Client: What is the target?

Consultant: It is a nucleotidyltransferase domain-containing protein from Chloroflexota, possibly just one domain of it. The site combines an acidic patch, an arginine-rich helix and loop, and a nonpolar surface of prolines and phenylalanines.

Client: I have both sequences.

Target: MREYHWPAEGTQLVAGVQPPGFAPVTEEALDEIVRRIVAELQPEKIILFGSYAYGAPSGDSDADLLVIMETDARSADRYLAVSRLLRPRPFPLDILVKTPGEIAQALERGDFFIHEIVTQGRVLYERYH

Starting minibinder: SLEERARRIARRLERRYGVPDRRHIYLLVRRAMRRLRLQASDVGDLTPEEREEIVEDFLDEVEDFLDFPEAEEAAQ

Modelled complex:
């Protein structure tokens, strides 16, 4: 049997929104996600995006995270590394991992998806310089 | 197989929450597709093997929640 070490309760990000079959997304659970990712991967930045950050999430919504860190891995392997680090977890997460260079290039070419995340997303963590 | 695994998970969800099996399968497929689209729209196309790994990871996530004792209590 697996044991969850996530906070059992907490402050919901959006009141009354709960993914079917999962616990609600809480501030305390996001703090745990940040702590694990920072401890293991030393990212430059972590940003919450999508409906939980600037939309109206439904029960079908995943929590969306952008993790900015240096890596040579392919996109799928980056996703799997972060996802497996956070298993088991009480609600669904979708995870995007980009390098700082990839973010800079996307912004330079006018990628509005990346631009929306960076300008509208909620920064959960940023490395001190 | 991944199809057989998904059907078993859907049956567990139906028993736990009372939603018909077809609706759970639909919701599982929709979520898996969204995850694949997010990774595929990133940099380059996913290989068939990478797509399978991402779907497996999604199903692992769902099973983790269903195996968790608190989730069973919450559904009661």
């Amino acid at each position: 049997m697996r044991e969850y070490h996530w906070p059992a309760e907490g402050t919901q990000l959006v009141a009354g929104v709960q993914p079917p079959g999962f616990a609600p997304v809480t501030e305390e659970a996001l703090d745990e996600i940040v702590r694990r990712i920072v401890a293991e991967l030393q990212p430059e930045k972590i940003i919450l995006f999508g409906s939980y950050a600037y939309g109206a999430p439904s029960g079908d919504s995943d929590a969306d995270l952008l993790v900015i860190m240096e890596t040579d891995a392919r996109s799928a392997d980056r996703y799997l590394a972060v996802s497996r680090l956070l298993r088991p977890r009480p609600f669904p997460l979708d995870i995007l991992v980009k390098t700082p260079g990839e973010i800079a290039q996307a912004l330079e070419r006018g990628d509005f998806f990346i631009h929306e995340i960076v300008t509208q997303g909620r920064v959960l963590y940023e490395r001190y310089h | 197989s991944l199809e057989e695994r998904a059907r078993r998970i859907a049956r567990r969800l139906e028993r736990r929450y009372g939603v018909p099996d077809r609706r759970h399968i639909y919701l599982l497929v929709r979520r898996a597709m969204r995850r694949l689209r997010l990774q595929a729209s990133d940099v380059g196309d996913l290989t068939p093997e990478e797509r399978e790994e991402i779907v497996e990871d999604f199903l692992d996530e769902v099973e983790d929640f269903l195996d968790f004792p608190e989730a069973e209590e919450a559904a009661q």

How do they meet?

Consultant: The binder's second helix faces the target's Asp60, Asp62, Asp64 and Asp94, while its third runs past target Arg74, Tyr79, Arg87 and Arg89. Every structure and outcome here is a prediction, with no measured affinity behind it. Each mutant is compared with the incumbent, the best design so far.

Client: What do E50A and D64W do?

Consultant: Computed binding goes down. Binder Glu50 forms a salt bridge with target Arg74, and binder Asp64 pairs with target Arg2 and Arg87. Neither replacement has a charge to offer, although the tryptophan still rests on target Pro88. The binder also shifts, and either mutation could be responsible.

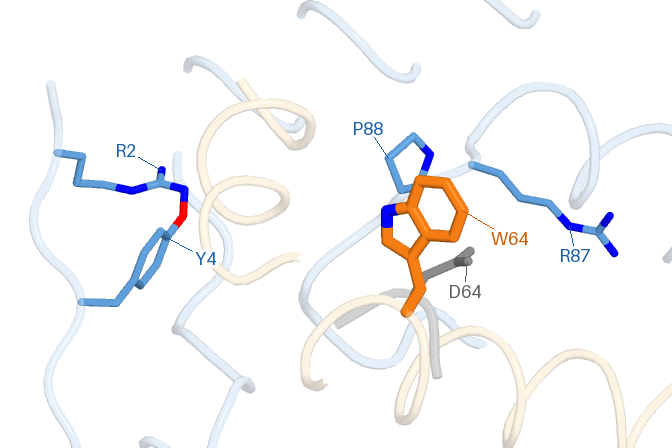
Binder mutation D64W near target Arg2, Arg87 and Pro88, with the old side chain gray, the new one orange and target residues blue. Here and below, any dashes link polar atoms that lie close in one sampled model; the text counts only contacts that most of the models share.

Client: How about G44S, D60A and F68M?

Consultant: The modelled interface holds about level, so the incumbent stays. Binder Ala60 gives up the salt bridge to target Arg87, but binder Asp57 picks one up, perhaps compensating. The binder's Met68 lies along target Pro88, Arg89 and Pro90, where the phenylalanine met Tyr4. Position 44 makes no lasting contact either way.

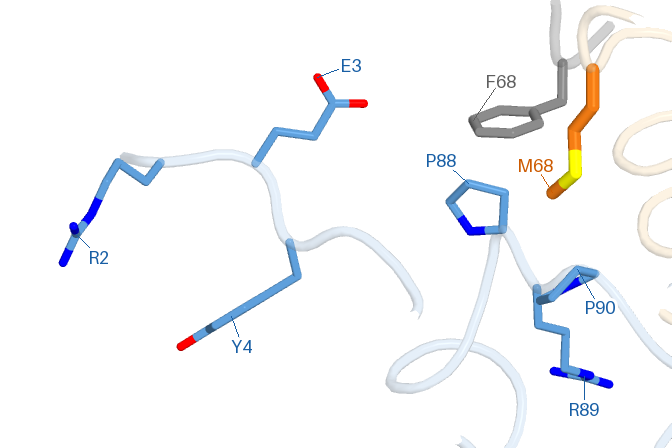
Binder mutation F68M with target Tyr4, Pro88, Arg89 and Pro90.

Client: And R31I with D60N?

Consultant: The modelled interface deteriorates. Isoleucine at binder position 31 keeps the arginine's contact with target Pro92 but cannot pair with target Asp62. Binder Asn60 likewise touches target Arg87 without a salt bridge. Since the previous mutant tolerates an uncharged position 60, I suspect position 31.

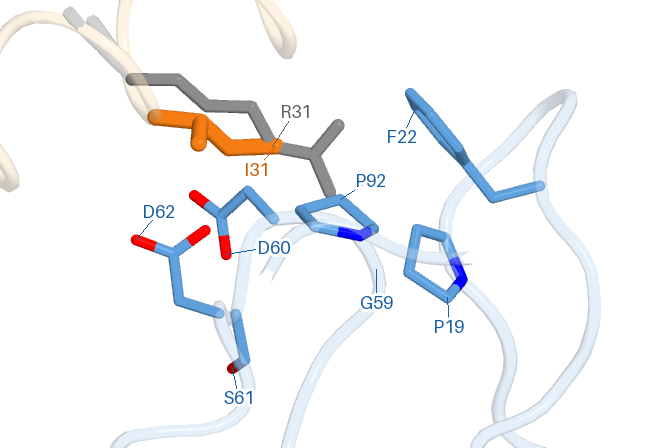
Binder mutation R31I with target Asp60, Asp62 and Pro92.

Client: What happens with R34N, R35G and E50D?

Consultant: Down goes computed binding. Binder Arg34 pairs with target Asp64 and Asp94, while binder Arg35 pairs with target Asp62 and hydrogen-bonds to Tyr79 and the Leu93 backbone. Asparagine and glycine lose all of these. Binder Asp50 still reaches target Arg74, so the missing arginines seem the likelier cause.

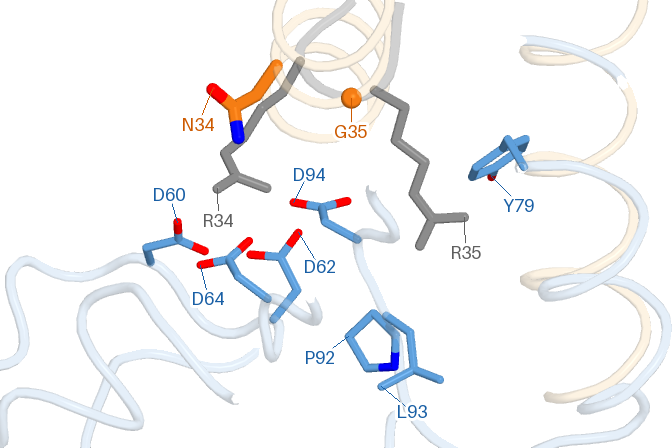
Binder mutations R35G and R34N with target Asp62, Asp64, Tyr79 and Asp94.

Client: What about R31K and L38R?

Consultant: The modelled interface improves, making this the incumbent. Binder Lys31 keeps the salt bridge to target Asp62 and adds a hydrogen bond to the target's Asp60 backbone. Binder Leu38 sits against target Asp94 and Phe113; arginine instead pairs with Asp64 and Asp94 and leans on Phe49. A positive charge plausibly suits that acidic spot, though binder Arg34 loses its link to Asp94 and the mutations are not tested separately.

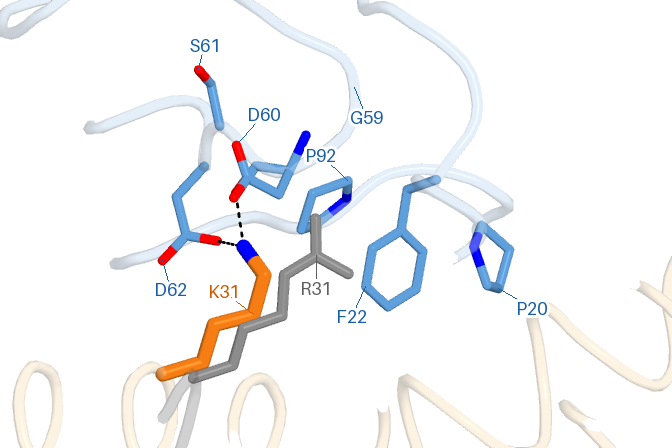
Binder mutation R31K with target Asp60, Asp62 and Pro92.

Client: Suppose we make R38E, F65N and E72Q.

Consultant: Computed binding goes down. Binder Glu38 puts negative charge beside target Asp64 and Asp94, probably turning attraction into repulsion. Binder Asn65 keeps the phenylalanine's neighbours, target Gly21, Phe22 and Pro90, and hydrogen-bonds to the Gly21 backbone, but is polar for that surface. Binder position 72 has no stable contact before or after.

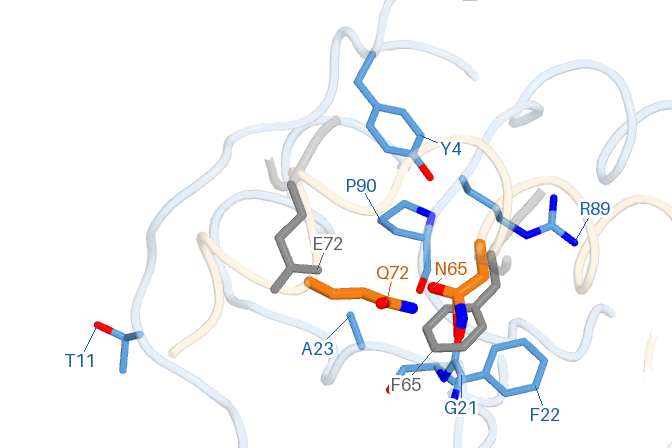
Binder mutations F65N and E72Q with target Gly21, Phe22 and Pro90.

Client: Does R38H with D60E change anything?

Consultant: Computed binding is essentially unchanged, and neither mutation is kept. Binder His38 trades the arginine's salt bridges for a hydrogen bond to target Asp94 and contact with both Phe49 and Phe113, which may be a fair exchange. Binder Glu60 preserves the pairing with target Arg87.

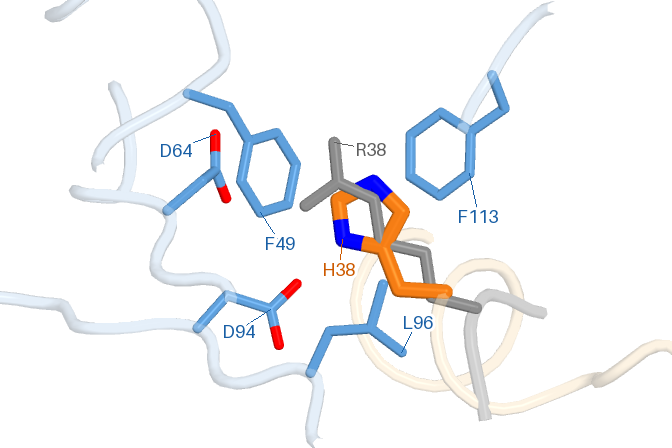
Binder mutation R38H with target Phe49, Asp64, Asp94 and Phe113.

Client: How do H24V, V43Y and L46F fare?

Consultant: The modelled interface deteriorates. The binder's loop gains contacts where it only grazed the target: Tyr43 meets target Ser75, Lys98 and the Val97 backbone, and Phe46 meets target Ala76. But binder Val24 loses the histidine's contact with target Pro20, and binder Arg34 and Arg35 let go of target Asp64 and Tyr79, respectively. The added bulk may unsettle the neighbouring helix.

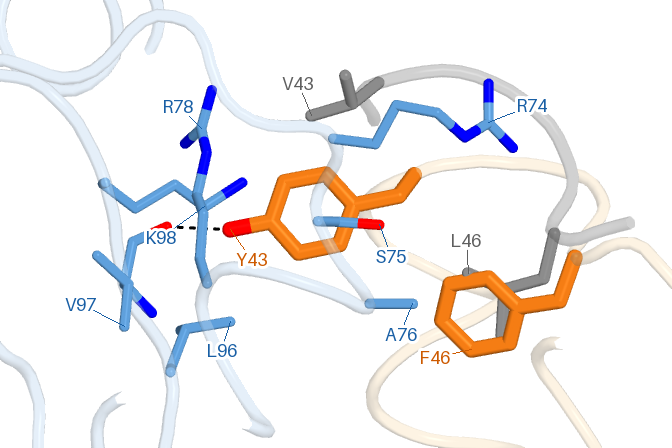
Binder mutations V43Y and L46F with target Ser75, Ala76, Val97 and Lys98.

Client: And L27I plus E50L?

Consultant: Computed binding goes down sharply. Binder Leu50 still touches target Ala76 but cannot pair with Arg74, and the backbone hydrogen bonds from binder Asp45 to target Arg74 and binder Gln39 to target Ser75 disappear too. Binder Ile27 merely makes closer contact with target Asp60. I infer that the glutamate helps anchor this end of the binder.

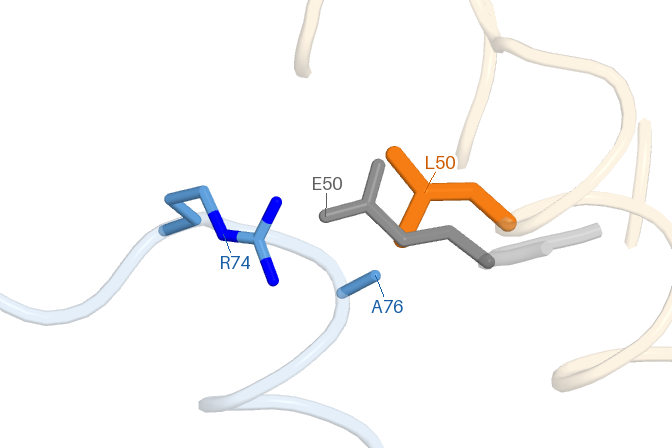
Binder mutation E50L with target Arg74 and Ala76.

Client: What follows from K31E and E61D?

Consultant: The modelled interface deteriorates, and the binder moves. Its Glu31 faces target Asp62 with like charge, where lysine makes a salt bridge. The shorter binder Asp61 pairs with target Arg87 as well as Arg89, but loses the glutamate's hydrogen bond to the target's Leu93 backbone. Both repulsion and lost reach could contribute.

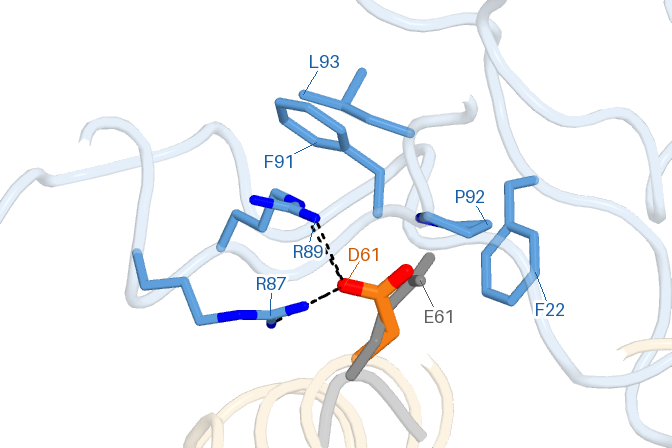
Binder mutation E61D with target Arg87, Arg89, Pro92 and Leu93.

Client: What of D21A, E53A and F65L?

Consultant: Computed binding goes up, and all three join the incumbent. Binder Leu65 leaves target Gly21, retains Phe22 and Pro90, and gains Phe91 and Pro92, suggesting a better fit to this nonpolar surface. E53A removes a negative charge near target Asp77, at the price of most contact with Leu80. Binder position 21 has no lasting contact with either side chain. The credit cannot be divided.

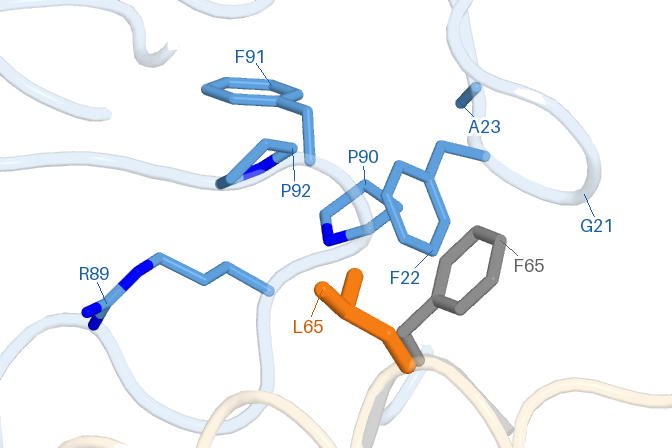
Binder mutation F65L with target Phe22, Pro90, Phe91 and Pro92.

Client: How does R35Y with S41D turn out?

Consultant: Computed binding goes down. In the incumbent, binder Arg35 pairs with target Asp62 and Asp94 and hydrogen-bonds to Tyr79; tyrosine only brushes Tyr79, and the binder shifts. Binder position 41 makes no stable contact in either form, which points toward the lost arginine.

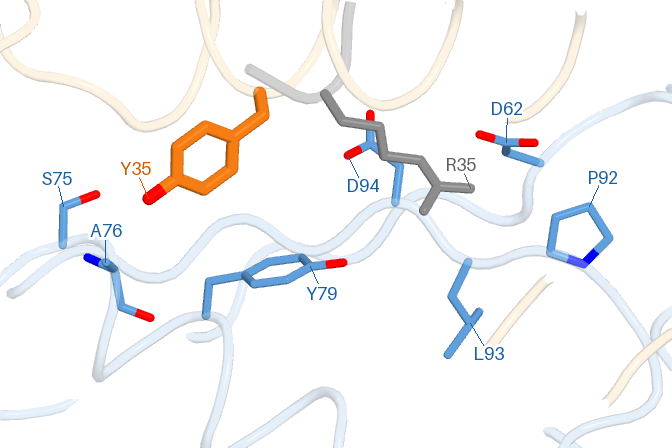
Binder mutation R35Y with target Asp62, Tyr79 and Asp94.

Client: And R34V, R35V and R38H together?

Consultant: The modelled interface deteriorates. These binder arginines all lose their salt bridges to the patch of target Asp62, Asp64 and Asp94. Binder Val35 rests on target Tyr79, while Val34 and His38 hardly reach the target. Histidine is tolerated at position 38 in an earlier mutant, so it may depend on having arginines beside it.

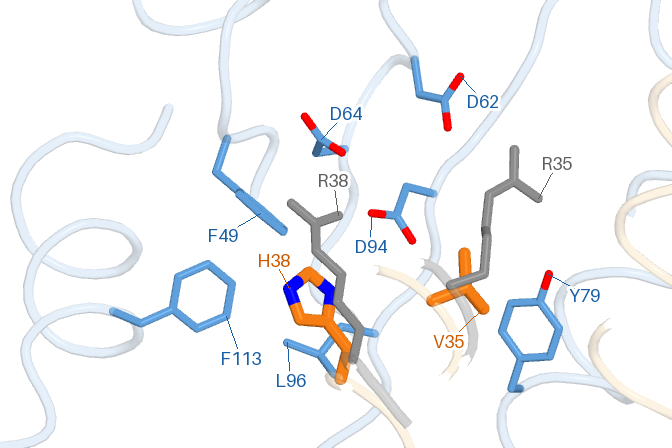
Binder mutations R38H and R35V with target Asp62, Asp64, Tyr79 and Asp94.

Client: What do D60S and F68M give?

Consultant: Computed binding stays about the same, as does the incumbent. Binder Ser60 drops the salt bridge to target Arg87. Binder Met68 makes no lasting contact this time, whereas phenylalanine touches target Tyr4, Arg89 and Pro90. Apparently these edge contacts matter little.

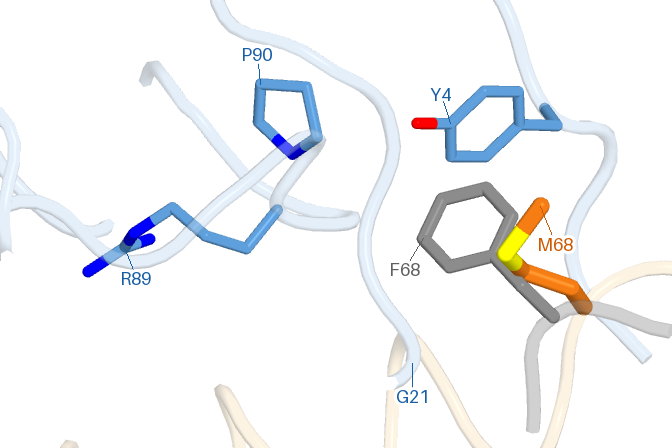
Binder mutation F68M with target Tyr4, Arg89 and Pro90.

Client: And D60S with P69M?

Consultant: The modelled interface improves, giving a new incumbent. Binder Met69 reaches target Gly21, which the proline does not, and binder Tyr17 gains a hydrogen bond to that glycine's backbone. As binder Ser60 releases target Arg87, binder Asp57 takes over the salt bridge. The previous mutant also carries D60S, so methionine is the likelier contributor, though it is never tested alone.

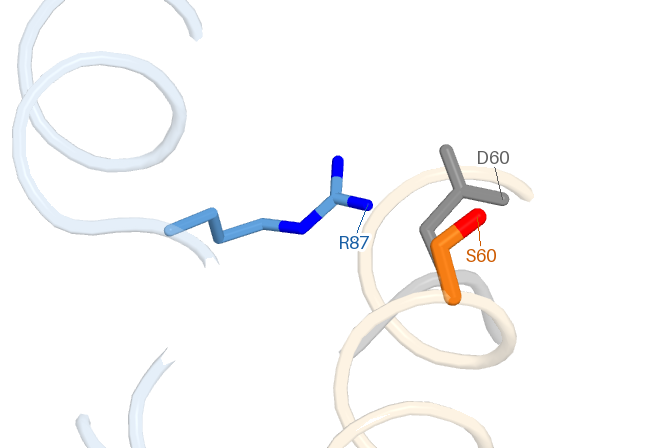
Binder mutation D60S with target Arg87.

Client: What about R35Y, D57H and M69Y?

Consultant: Computed binding goes down steeply. Binder Tyr35 lies against target Tyr79 but loses the arginine's salt bridge and hydrogen bonds. Binder His57 keeps a hydrogen bond to target Ser83 and touches more of that helix, yet gives up the salt bridge to Arg87. Binder Tyr69 only skims target Gly21 and Phe22, and binder Tyr17 loses its bond to Gly21. The damage probably adds up across these regions.

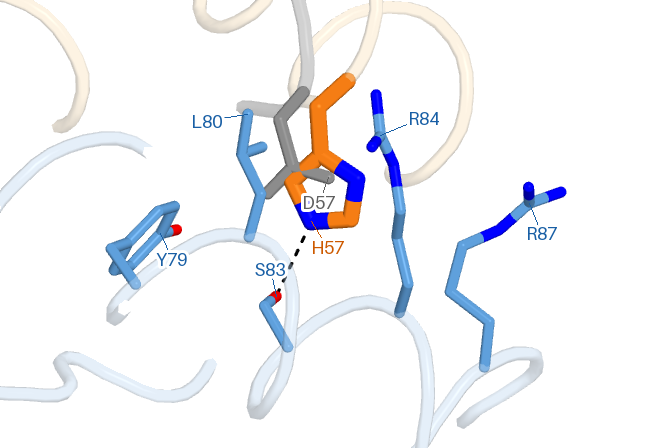
Binder mutation D57H with target Tyr79, Leu80, Ser83, Arg84 and Arg87.

Client: Which design comes out best overall?

Consultant: The one carrying D21A, R31K, L38R, E53A, D60S, F65L and P69M. Its computed binding is far above that of the start, and its interface is predicted with confidence.

Its sequence is: SLEERARRIARRLERRYGVPARRHIYLLVRKAMRRLRRQASDVGDLTPEEREAIVEDFLSEVEDLLDFMEAEEAAQ

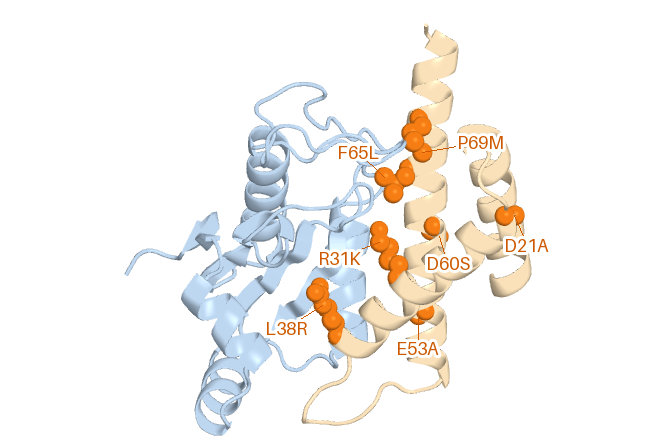
The final complex, with the target pale blue, the binder pale orange and side chains that differ from the start as orange spheres.

Client: So what does this target want from a binder?

Consultant: The predictions favor long, positively charged side chains facing target Asp62, Asp64 and Asp94: binder Lys31, Arg34, Arg35 and Arg38, with histidine tolerable at 38 when its neighbours remain. Opposite the target's arginines they favor acids, with binder Glu50 at Arg74, Asp57 and Asp64 at Arg87, and Glu61 at Arg89. Binder position 60 can do without its charge.

They also favor flexible nonpolar side chains, with binder Leu65 against target Phe22 and Pro90 to Pro92, and binder Met69 at target Gly21. Binder Gln39, never varied, supplies hydrogen bonds to target Ser75 and the Ile95 backbone.

They argue against acids at binder positions 31 and 38, replacing Arg35, removing the charge at 50, and adding bulk to the loop at 43 and 46. These lessons come from combined mutations, so the pattern is firmer than any single assignment: in these models, extra packing seldom makes up for lost charge pairing at the core of the site.